A phenylalanine projects from a helix of the Bacillota ADP-ribose pyrophosphatase, marking a site where a hydrophobic patch adjoins strands and loops bearing charged side chains. The designs here were minibinders of 92 residues directed at that site. All structures and binding verdicts came from computation, not experiment.

Target sequence: MDLKEKKLTSTSIYKGKIIDVYKDTVLLPNGKTSTRELIRHCKASCILAFLDNGKVLMERQYRYPYDEVIYEFPAGKVDKGEDPIDAAKRELEEETGYLAKQIECIGLMYPSCAYTDEIIYLYVAHDLVKTKQHLDENENVEVLEMSLQEVFQLIQKNQLKDAKSLCALQFYFTKTNQIKI

Starting binder: GRRRRRRLRRRLQAKFDAFAAVSEARLERLLERVRRIKERIDRLEERADDGDGDDDDDAEIARLERMIKALRRRIARIQAAMWKFQMAIAAV

Modelled complex:
Amino acid sequence: MDLKEKKLTSTSIYKGKIIDVYKDTVLLPNGKTSTRELIRHCKASCILAFLDNGKVLMERQYRYPYDEVIYEFPAGKVDKGEDPIDAAKRELEEETGYLAKQIECIGLMYPSCAYTDEIIYLYVAHDLVKTKQHLDENENVEVLEMSLQEVFQLIQKNQLKDAKSLCALQFYFTKTNQIKI
Amino acid sequence: GRRRRRRLRRRLQAKFDAFAAVSEARLERLLERVRRIKERIDRLEERADDGDGDDDDDAEIARLERMIKALRRRIARIQAAMWKFQMAIAAV
């Protein structure tokens, strides 16, 4: 069965600083029409960054929609014309003060596939060199060094709720198991 | 029952504690090996900066970098095994 839907109309509802909202009509595979609410969002990068002692860099950041300070791995938006891997290096350094000398894509994820086209690219980074933190003027981040055991404890307590961080861990552990002999 | 689950959990925790002790010692040794290889790469790169380097040094650096990658894959497998074991205990 071909599951593809065909766009019939598209109406811009709101153009914001970081999101563009559309209401489309579509033709379904069964021949009926329906509506789709779509948020267009730039790509992002998320980085599972290992220090030489095996600990990972973690952040605490206030997330306005949840009115909550949450744990998450360093992450940021990909700028126009920038490759996601370059964004990963830049955001890691800007947010944490560490430059990654080795960085590798381990996958990507769709954070909310029902209504946004955002793609988050997932990276593992090694060989971190301390440089200087350069937060945006509207950005406040607390940087932590955590063992994977401590990260597991956060998950056990439902204190690591961030989807991209959980995905990065899942891909990290799954990718290492896929190379078997 | 409830008594049987508690006994199973205690048995699994004891097995995990033994596994974790061995695994953390292995991780420490592997991380130390990575650190030593990185130091050797730094020395070879310092020779190149001083004008003493050659093509054999470049090949050695490439070989050492491959060794680090292999060691990091092994580190990740041990980390994943510990993670999976902890999940199994939590499920009881």

That phenylalanine, target Phe152, initially met Trp83, Gln86 and Met87 of the binder's second helix. Trp83 also lay against target Leu148, Val151, Ile155 and Phe173. From the binder's first helix, Lys38 formed salt bridges with target loop residues Asp52 and Asp127. Each variant was made from, and compared with, the best binder so far, called the template.

## Variant 1: positions 41 and 75

With arginine in place of Ile41 and glutamine in place of Ile75, predicted affinity rose. Neither isoleucine had made steady contact. Arg41, on the first helix, formed a salt bridge with target Asp127, while Gln75, on the second, only grazed target Phe50, Gly54, His126 and Tyr172. Binder Arg72 exchanged its bridge to Asp127 for a hydrogen bond to His126. A long cation beside an acidic loop plausibly helped, although the mutations were not separated. Both were carried forward.

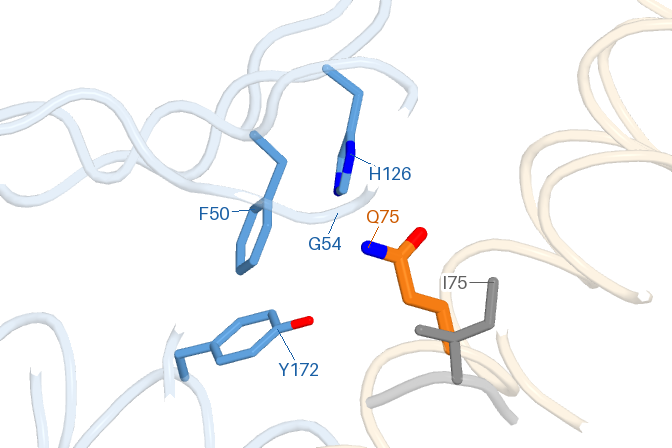
Glutamine (new side chain, orange) in place of Ile75 (old, gray), with target Phe50, Gly54, His126 and Tyr172 in blue. The close-ups each come from a single predicted structure, whose polar contacts are dashed; the text goes by what most predictions agree on, which may be fewer bonds.

## Variant 2: positions 31 and 87

Histidine in place of Leu31, with valine in place of Met87, gave a far poorer predicted binder. His31 rested on target Asn53, as leucine had, and added hydrogen bonds to the backbone of Asp52 and Asn53. Val87 still met target Phe152. Elsewhere, binder Trp83 lost target Val151, and binder Ala76 lost target Tyr172. The new polar contacts may have come at the expense of packing along the second helix. The template was kept.

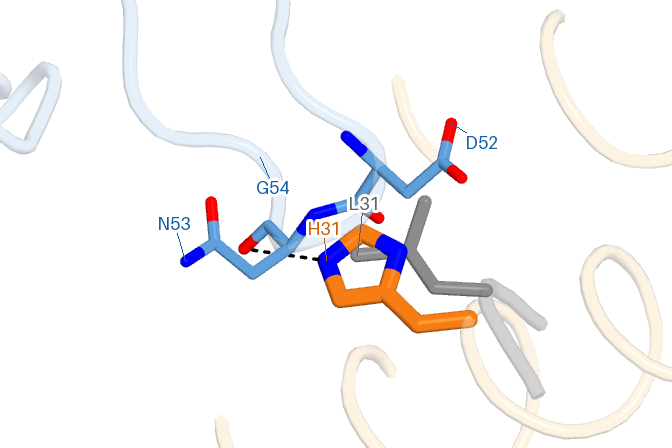
Histidine in place of Leu31, beside target Asp52, Asn53 and Gly54.

## Variant 3: positions 38 and 87

Histidine in place of Lys38 and isoleucine in place of Met87 left predicted binding essentially unchanged. His38 stayed against target Asp127 without lysine's salt bridges, and Ile87 retained contact with target Phe152. A new bridge from binder Asp42 to target Lys101 may have offset the loss. Neither mutation was adopted.

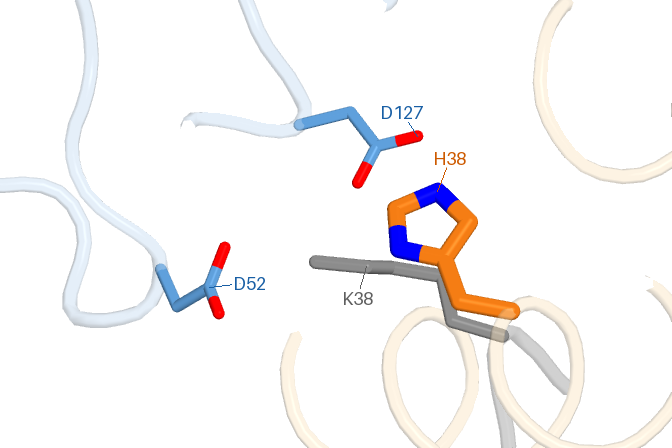
Histidine in place of Lys38, with target Asp52 and Asp127.

## Variant 4: positions 38, 69, 80 and 84

This variant had glutamate in place of Lys38, methionine in place of Lys69, arginine in place of Ala80 and alanine in place of Lys84, and predicted affinity fell. Glu38 put negative charge beside target Asp52 and Asp127, where lysine had paired with them. That repulsion probably outweighed Arg80's new hydrogen bonds to the backbone of target Phe173 and Lys175. Binder positions 69 and 84 had no lasting contact before or after. The set was dropped.

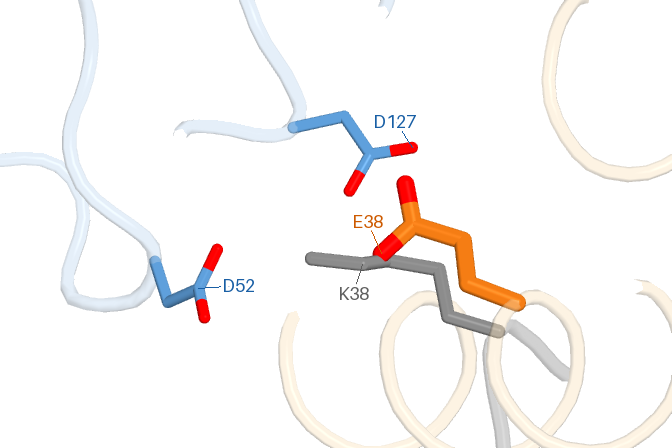
Glutamate in place of Lys38, with target Asp52 and Asp127.

## Variant 5: positions 31 and 90

With methionine in place of Leu31 and aspartate in place of Ala90, the design was expected to be a much weaker binder. Leu31 had rested on target Asn53, and Ala90 had brushed target Phe152 and Gln156. The variant could not be placed reliably on the target, so its contacts offered no explanation. A carboxylate near an aromatic face can be costly, but that remained conjecture. The template stood.

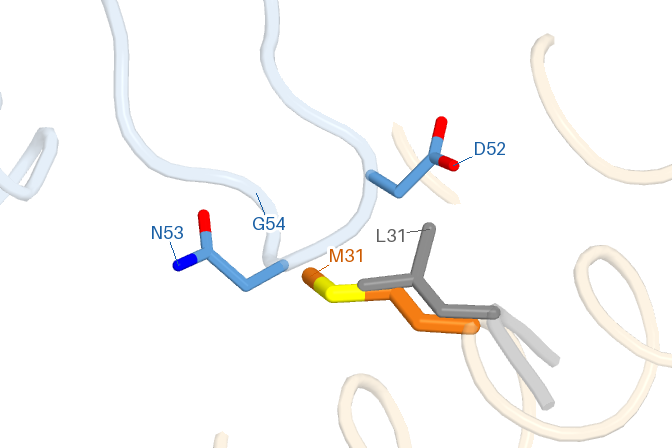
Methionine in place of Leu31, with target Asp52, Asn53 and Gly54.

## Variant 6: positions 38 and 75

Arginine in place of Lys38 and asparagine in place of Gln75 made predicted binding much weaker. Arg38 preserved the salt bridges to target Asp52 and Asp127, while the shorter Asn75 lost glutamine's faint contacts. Binder Arg72 gave up its hydrogen bond to target His126 and paired with Asp127 again. These modest shifts did not explain so large a decline, and neither mutation was kept.

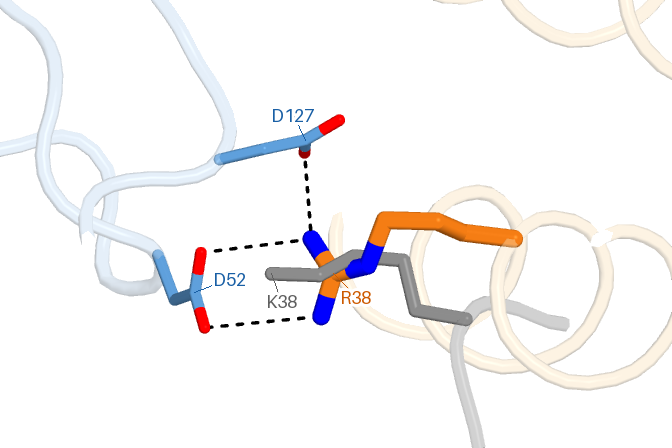
Arginine in place of Lys38, near target Asp52 and Asp127.

## Variant 7: positions 72, 75, 76 and 79

The second helix received tryptophan in place of Arg72, threonine in place of Gln75, glycine in place of Ala76 and aspartate in place of Gln79, and the modelled interface improved. Arg72 had engaged target His126, whereas Trp72 spread across target Phe50, Leu51, Asp52 and His126. On the first helix, binder Arg35 and Lys38 settled against Asp52, with Arg35 hydrogen bonding to its backbone.

The other mutations reduced contact. Thr75 had no steady partner, Gly76 only skimmed target Tyr172 and Thr176, and Asp79 kept target Leu148 but lost the hydrogen bond to Tyr172. The broad indole ring, well suited to covering strand residues, was the likeliest contributor, although no variant isolated it. All four mutations entered the template.

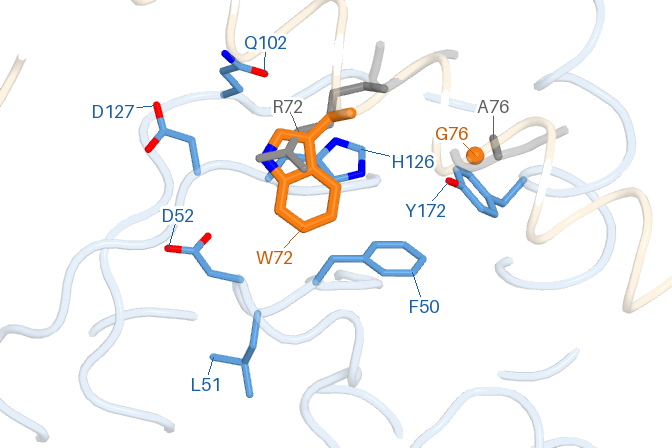
Tryptophan in place of Arg72 and glycine in place of Ala76, among target residues including Phe50, Leu51, Asp52, His126 and Tyr172.

## Variant 8: positions 48 and 87

With arginine in place of Ala48 and valine in place of Met87, predicted affinity held about level. Position 48 made no steady contact in either form, and valine met target Phe152 as methionine had. This tolerance suggested that His31 had been the greater liability in variant 2, although the template had since changed. Neither mutation was retained.

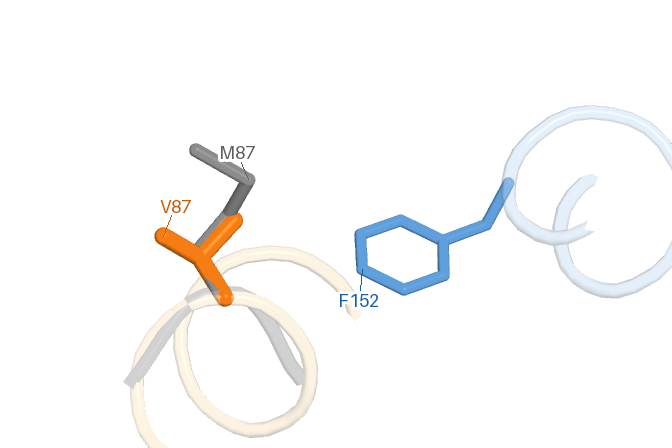
Valine in place of Met87, beside target Phe152.

## Variant 9: positions 16 and 87

Tyrosine in place of Phe16 and threonine in place of Met87 produced a comparable predicted binder. Either ring at position 16 only grazed target Gln149. The smaller, more polar Thr87 loosened its contact with target Phe152, while binder Ala80 gained packing against target Thr176. Close contact from position 87 therefore appeared dispensable here. The template stayed as it was.

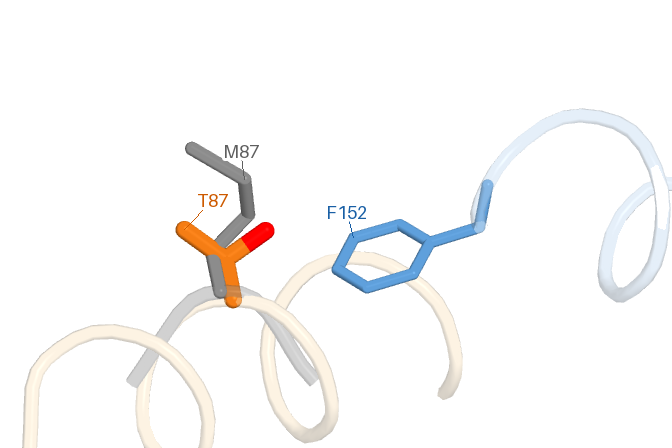
Threonine in place of Met87, beside target Phe152.

## Variant 10: positions 31 and 38

With phenylalanine in place of Leu31 and arginine in place of Lys38, predicted binding was weaker. Phe31 extended leucine's contact with target Asn53 to Asp52 and Gly54. Arg38 reproduced lysine's salt bridges and its hydrogen bond to the backbone of target Leu128. Binder Glu65 lost its bridge to target Lys101, which may have mattered, since contacts at the mutated positions did not account for the decline. The pair was discarded.

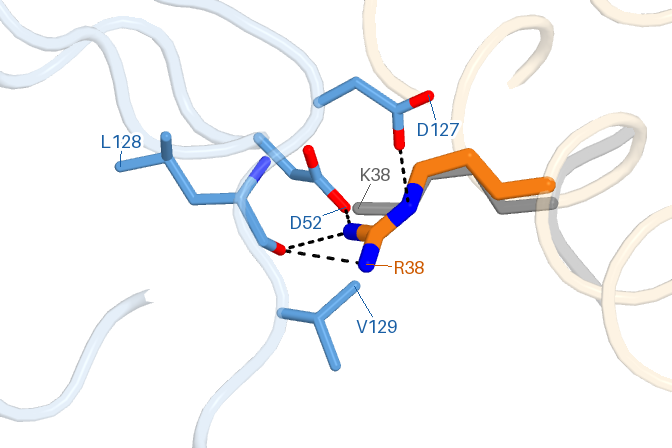
Arginine in place of Lys38, with target Asp52, Asp127, Leu128 and Val129.

## Variant 11: positions 38 and 77

Leucine in place of Lys38 came with tyrosine in place of Arg77, and predicted affinity fell steeply. No dependable binding arrangement emerged. In the template, Arg77 had only brushed target Thr176 and Ile179, whereas Lys38 had linked target Asp52, Asp127 and the Leu128 backbone. Leucine's side chain offers neither charge nor hydrogen bonds, making it the more likely cause. The template was retained.

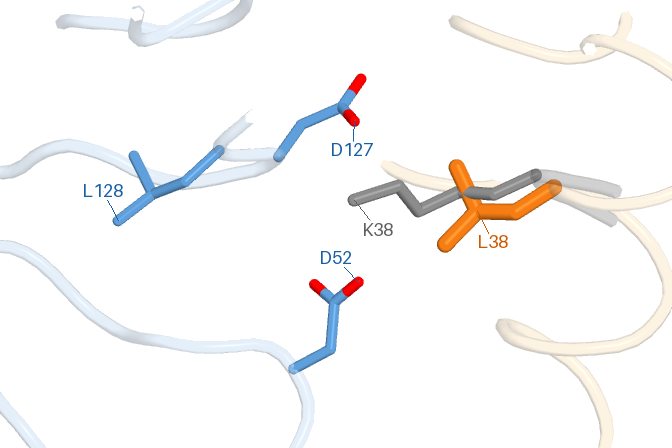
Leucine in place of Lys38, overlaid on the template's pose, with target Asp52, Asp127 and Leu128.

## Variant 12: positions 41 and 73

With glutamate in place of Arg41 and valine in place of Arg73, the modelled interface deteriorated sharply. Arg41 had paired with target Asp127 despite lying near the positive target Lys101. Glu41 lost that bridge and scarcely reached Lys101. Binder Arg35 also let go of target Asp52, and binder Lys38 lost its hydrogen bond to target Leu128. Val73 found new packing on target Ile179 and Ile181, apparently too little to repay the disrupted polar network. Both mutations were dropped.

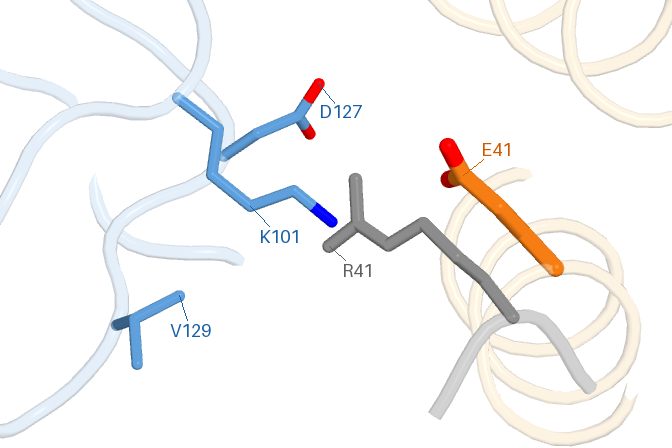
Glutamate in place of Arg41, with target Lys101, Asp127 and Val129.

## Variant 13: positions 45 and 82

Arginine in place of Glu45 and lysine in place of Met82 yielded a poorer predicted binder. Glu45 had formed a salt bridge with target Lys101. Arg45 confronted it with a like charge, and the bridge from binder Glu65 disappeared too. Position 82 lost only a glancing contact with target Gln149, so the charge reversal seemed the stronger explanation. The template did not change.

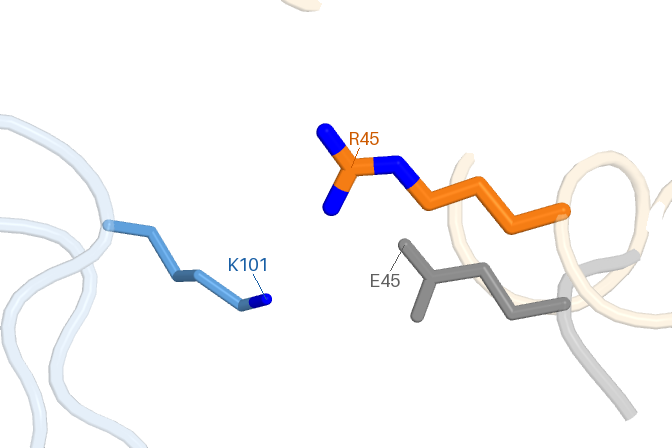
Arginine in place of Glu45, beside target Lys101.

## Variant 14: positions 35, 70, 79 and 86

Carrying tyrosine in place of Arg35, aspartate in place of Ala70, asparagine in place of Asp79 and methionine in place of Gln86, this variant was expected to be a weaker binder. Tyr35 lost arginine's hold on target Asp52. Met86 lay against target Gln149 and Phe152 but lacked glutamine's hydrogen bond to Gln149. Asn79 gained a hydrogen bond to target Tyr172, and position 70 remained without a partner. The losses, which included binder Trp83's contact with target Leu169, presumably outweighed the gain. Nothing was carried forward.

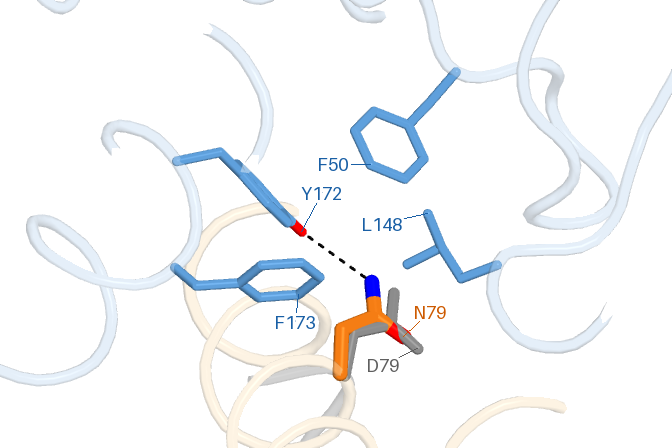
Asparagine in place of Asp79, with target Phe50, Leu148, Tyr172 and Phe173.

## Variant 15: positions 38, 65, 73 and 79

Glutamate in place of Lys38, tyrosines in place of Glu65 and Arg73, and asparagine in place of Asp79 made predicted binding far weaker. Glu38 again faced the like charges of target Asp52 and Asp127. Tyr65 forfeited glutamate's salt bridge to target Lys101 and a backbone hydrogen bond with target Gln102. Tyr73 made only light contact, and Asn79 again bonded to target Tyr172. Disturbing charge pairing on both binder helices probably drove the decline. The variant was set aside.

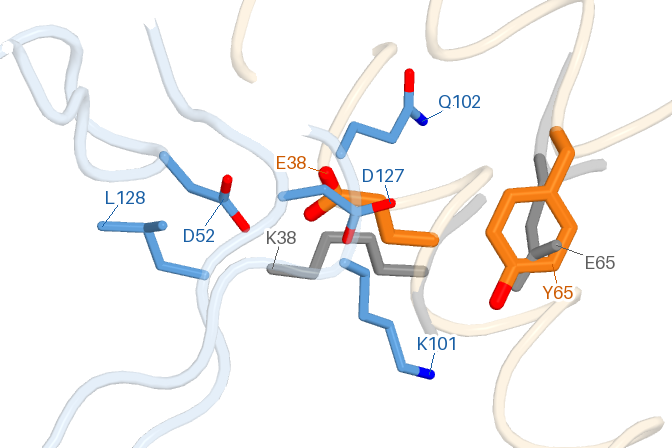
Glutamate in place of Lys38 and tyrosine in place of Glu65, with target Asp52, Lys101, Gln102, Asp127 and Leu128.

## Variant 16: positions 72 and 77

With serine in place of Trp72 and leucine in place of Arg77, predicted affinity fell. The small serine retained target His126 but no longer covered Phe50, Leu51 or Asp52. Leu77 settled against target Ile179, while binder Trp83 lost target Leu148. The result was consistent with a benefit from a broad ring at position 72, and the template was kept.

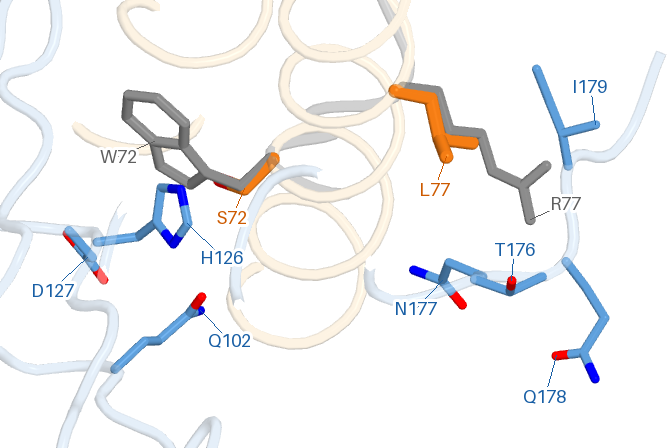
Serine in place of Trp72 and leucine in place of Arg77, with target residues including His126, Asp127, Thr176 and Ile179.

## Variant 17: positions 31, 70, 72 and 83

Histidine in place of Leu31, isoleucine in place of Ala70, asparagine in place of Trp72 and phenylalanine in place of Trp83 gave a much poorer predicted binder. Asn72 kept only target His126. Phe83 still met target Phe152, Ile155 and Phe173, but not Leu148, Val151 or Leu169. His31 touched target Asn53 and Gly54, Ile70 found no partner, and binder Arg35 lost target Asp52. Shrinking both tryptophans likely left hydrophobic surface uncovered, though the cost could not be apportioned. None of the mutations was adopted.

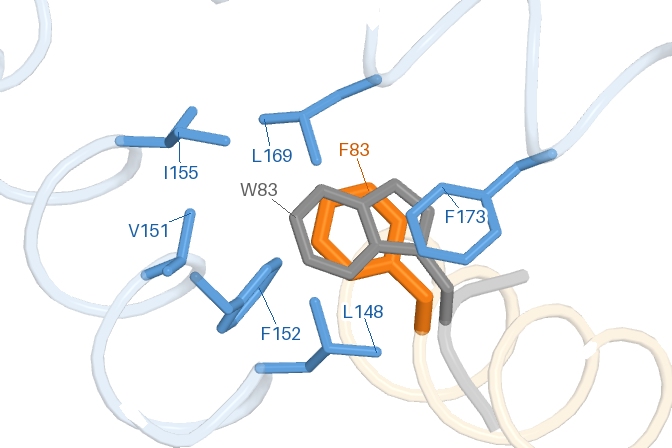
Phenylalanine in place of Trp83, with target Leu148, Val151, Phe152, Ile155, Leu169 and Phe173.

## Variant 18: positions 16 and 90

With methionine in place of Phe16 and glycine in place of Ala90, the modelled interface deteriorated. Met16 lost a faint contact with target Gln149, and Gly90 still brushed target Gln156 but no longer Phe152. Such small differences explained little. Glycine's flexibility or the missing ring may instead have unsettled the binder's helices. The template stood.

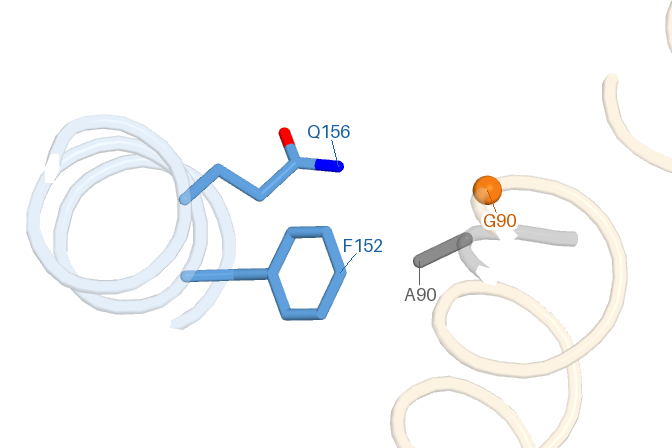
Glycine in place of Ala90, near target Phe152 and Gln156.

## What the predictions favored

Variant 7 was the best design overall and was expected to be a far stronger binder than the start. It carried Arg41 from variant 1, together with Trp72, Thr75, Gly76 and Asp79.

Final binder: GRRRRRRLRRRLQAKFDAFAAVSEARLERLLERVRRIKERRDRLEERADDGDGDDDDDAEIARLERMIKALWRRTGRIDAAMWKFQMAIAAV

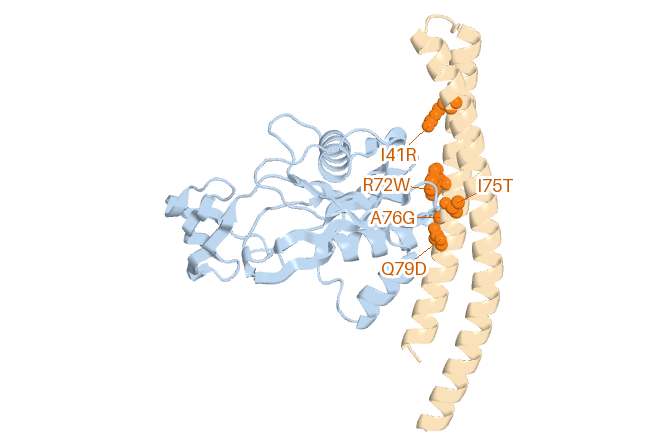
The final complex, with the target pale blue, the binder pale orange and side chains that differ from the start as orange spheres.

The predictions favored large aromatic side chains on the binder's second helix: Trp83 in the hydrophobic patch around target Phe152, and Trp72 across target Phe50, Leu51 and His126. Nearby, binder Gln86 supplied a hydrogen bond to target Gln149, while binder position 87 could accommodate isoleucine, valine or threonine.

They also favored matched charges, with binder Arg35, Lys38 and Arg41 facing the target's acidic loop residues Asp52 and Asp127, and binder Glu45 and Glu65 facing target Lys101. Histidine was tolerated at binder position 38, but variants with arginine there fared worse, so charge alone did not guarantee a fit.

Because mutations always came in groups, each preference remained an inference. On that footing, the predictions argued against reversing charge at binder positions 38, 41 or 45, putting leucine at 38, shrinking either tryptophan, or replacing Leu31 or Ala90. New contacts at the margins did not rescue variants that gave up the central packing or charge pairing.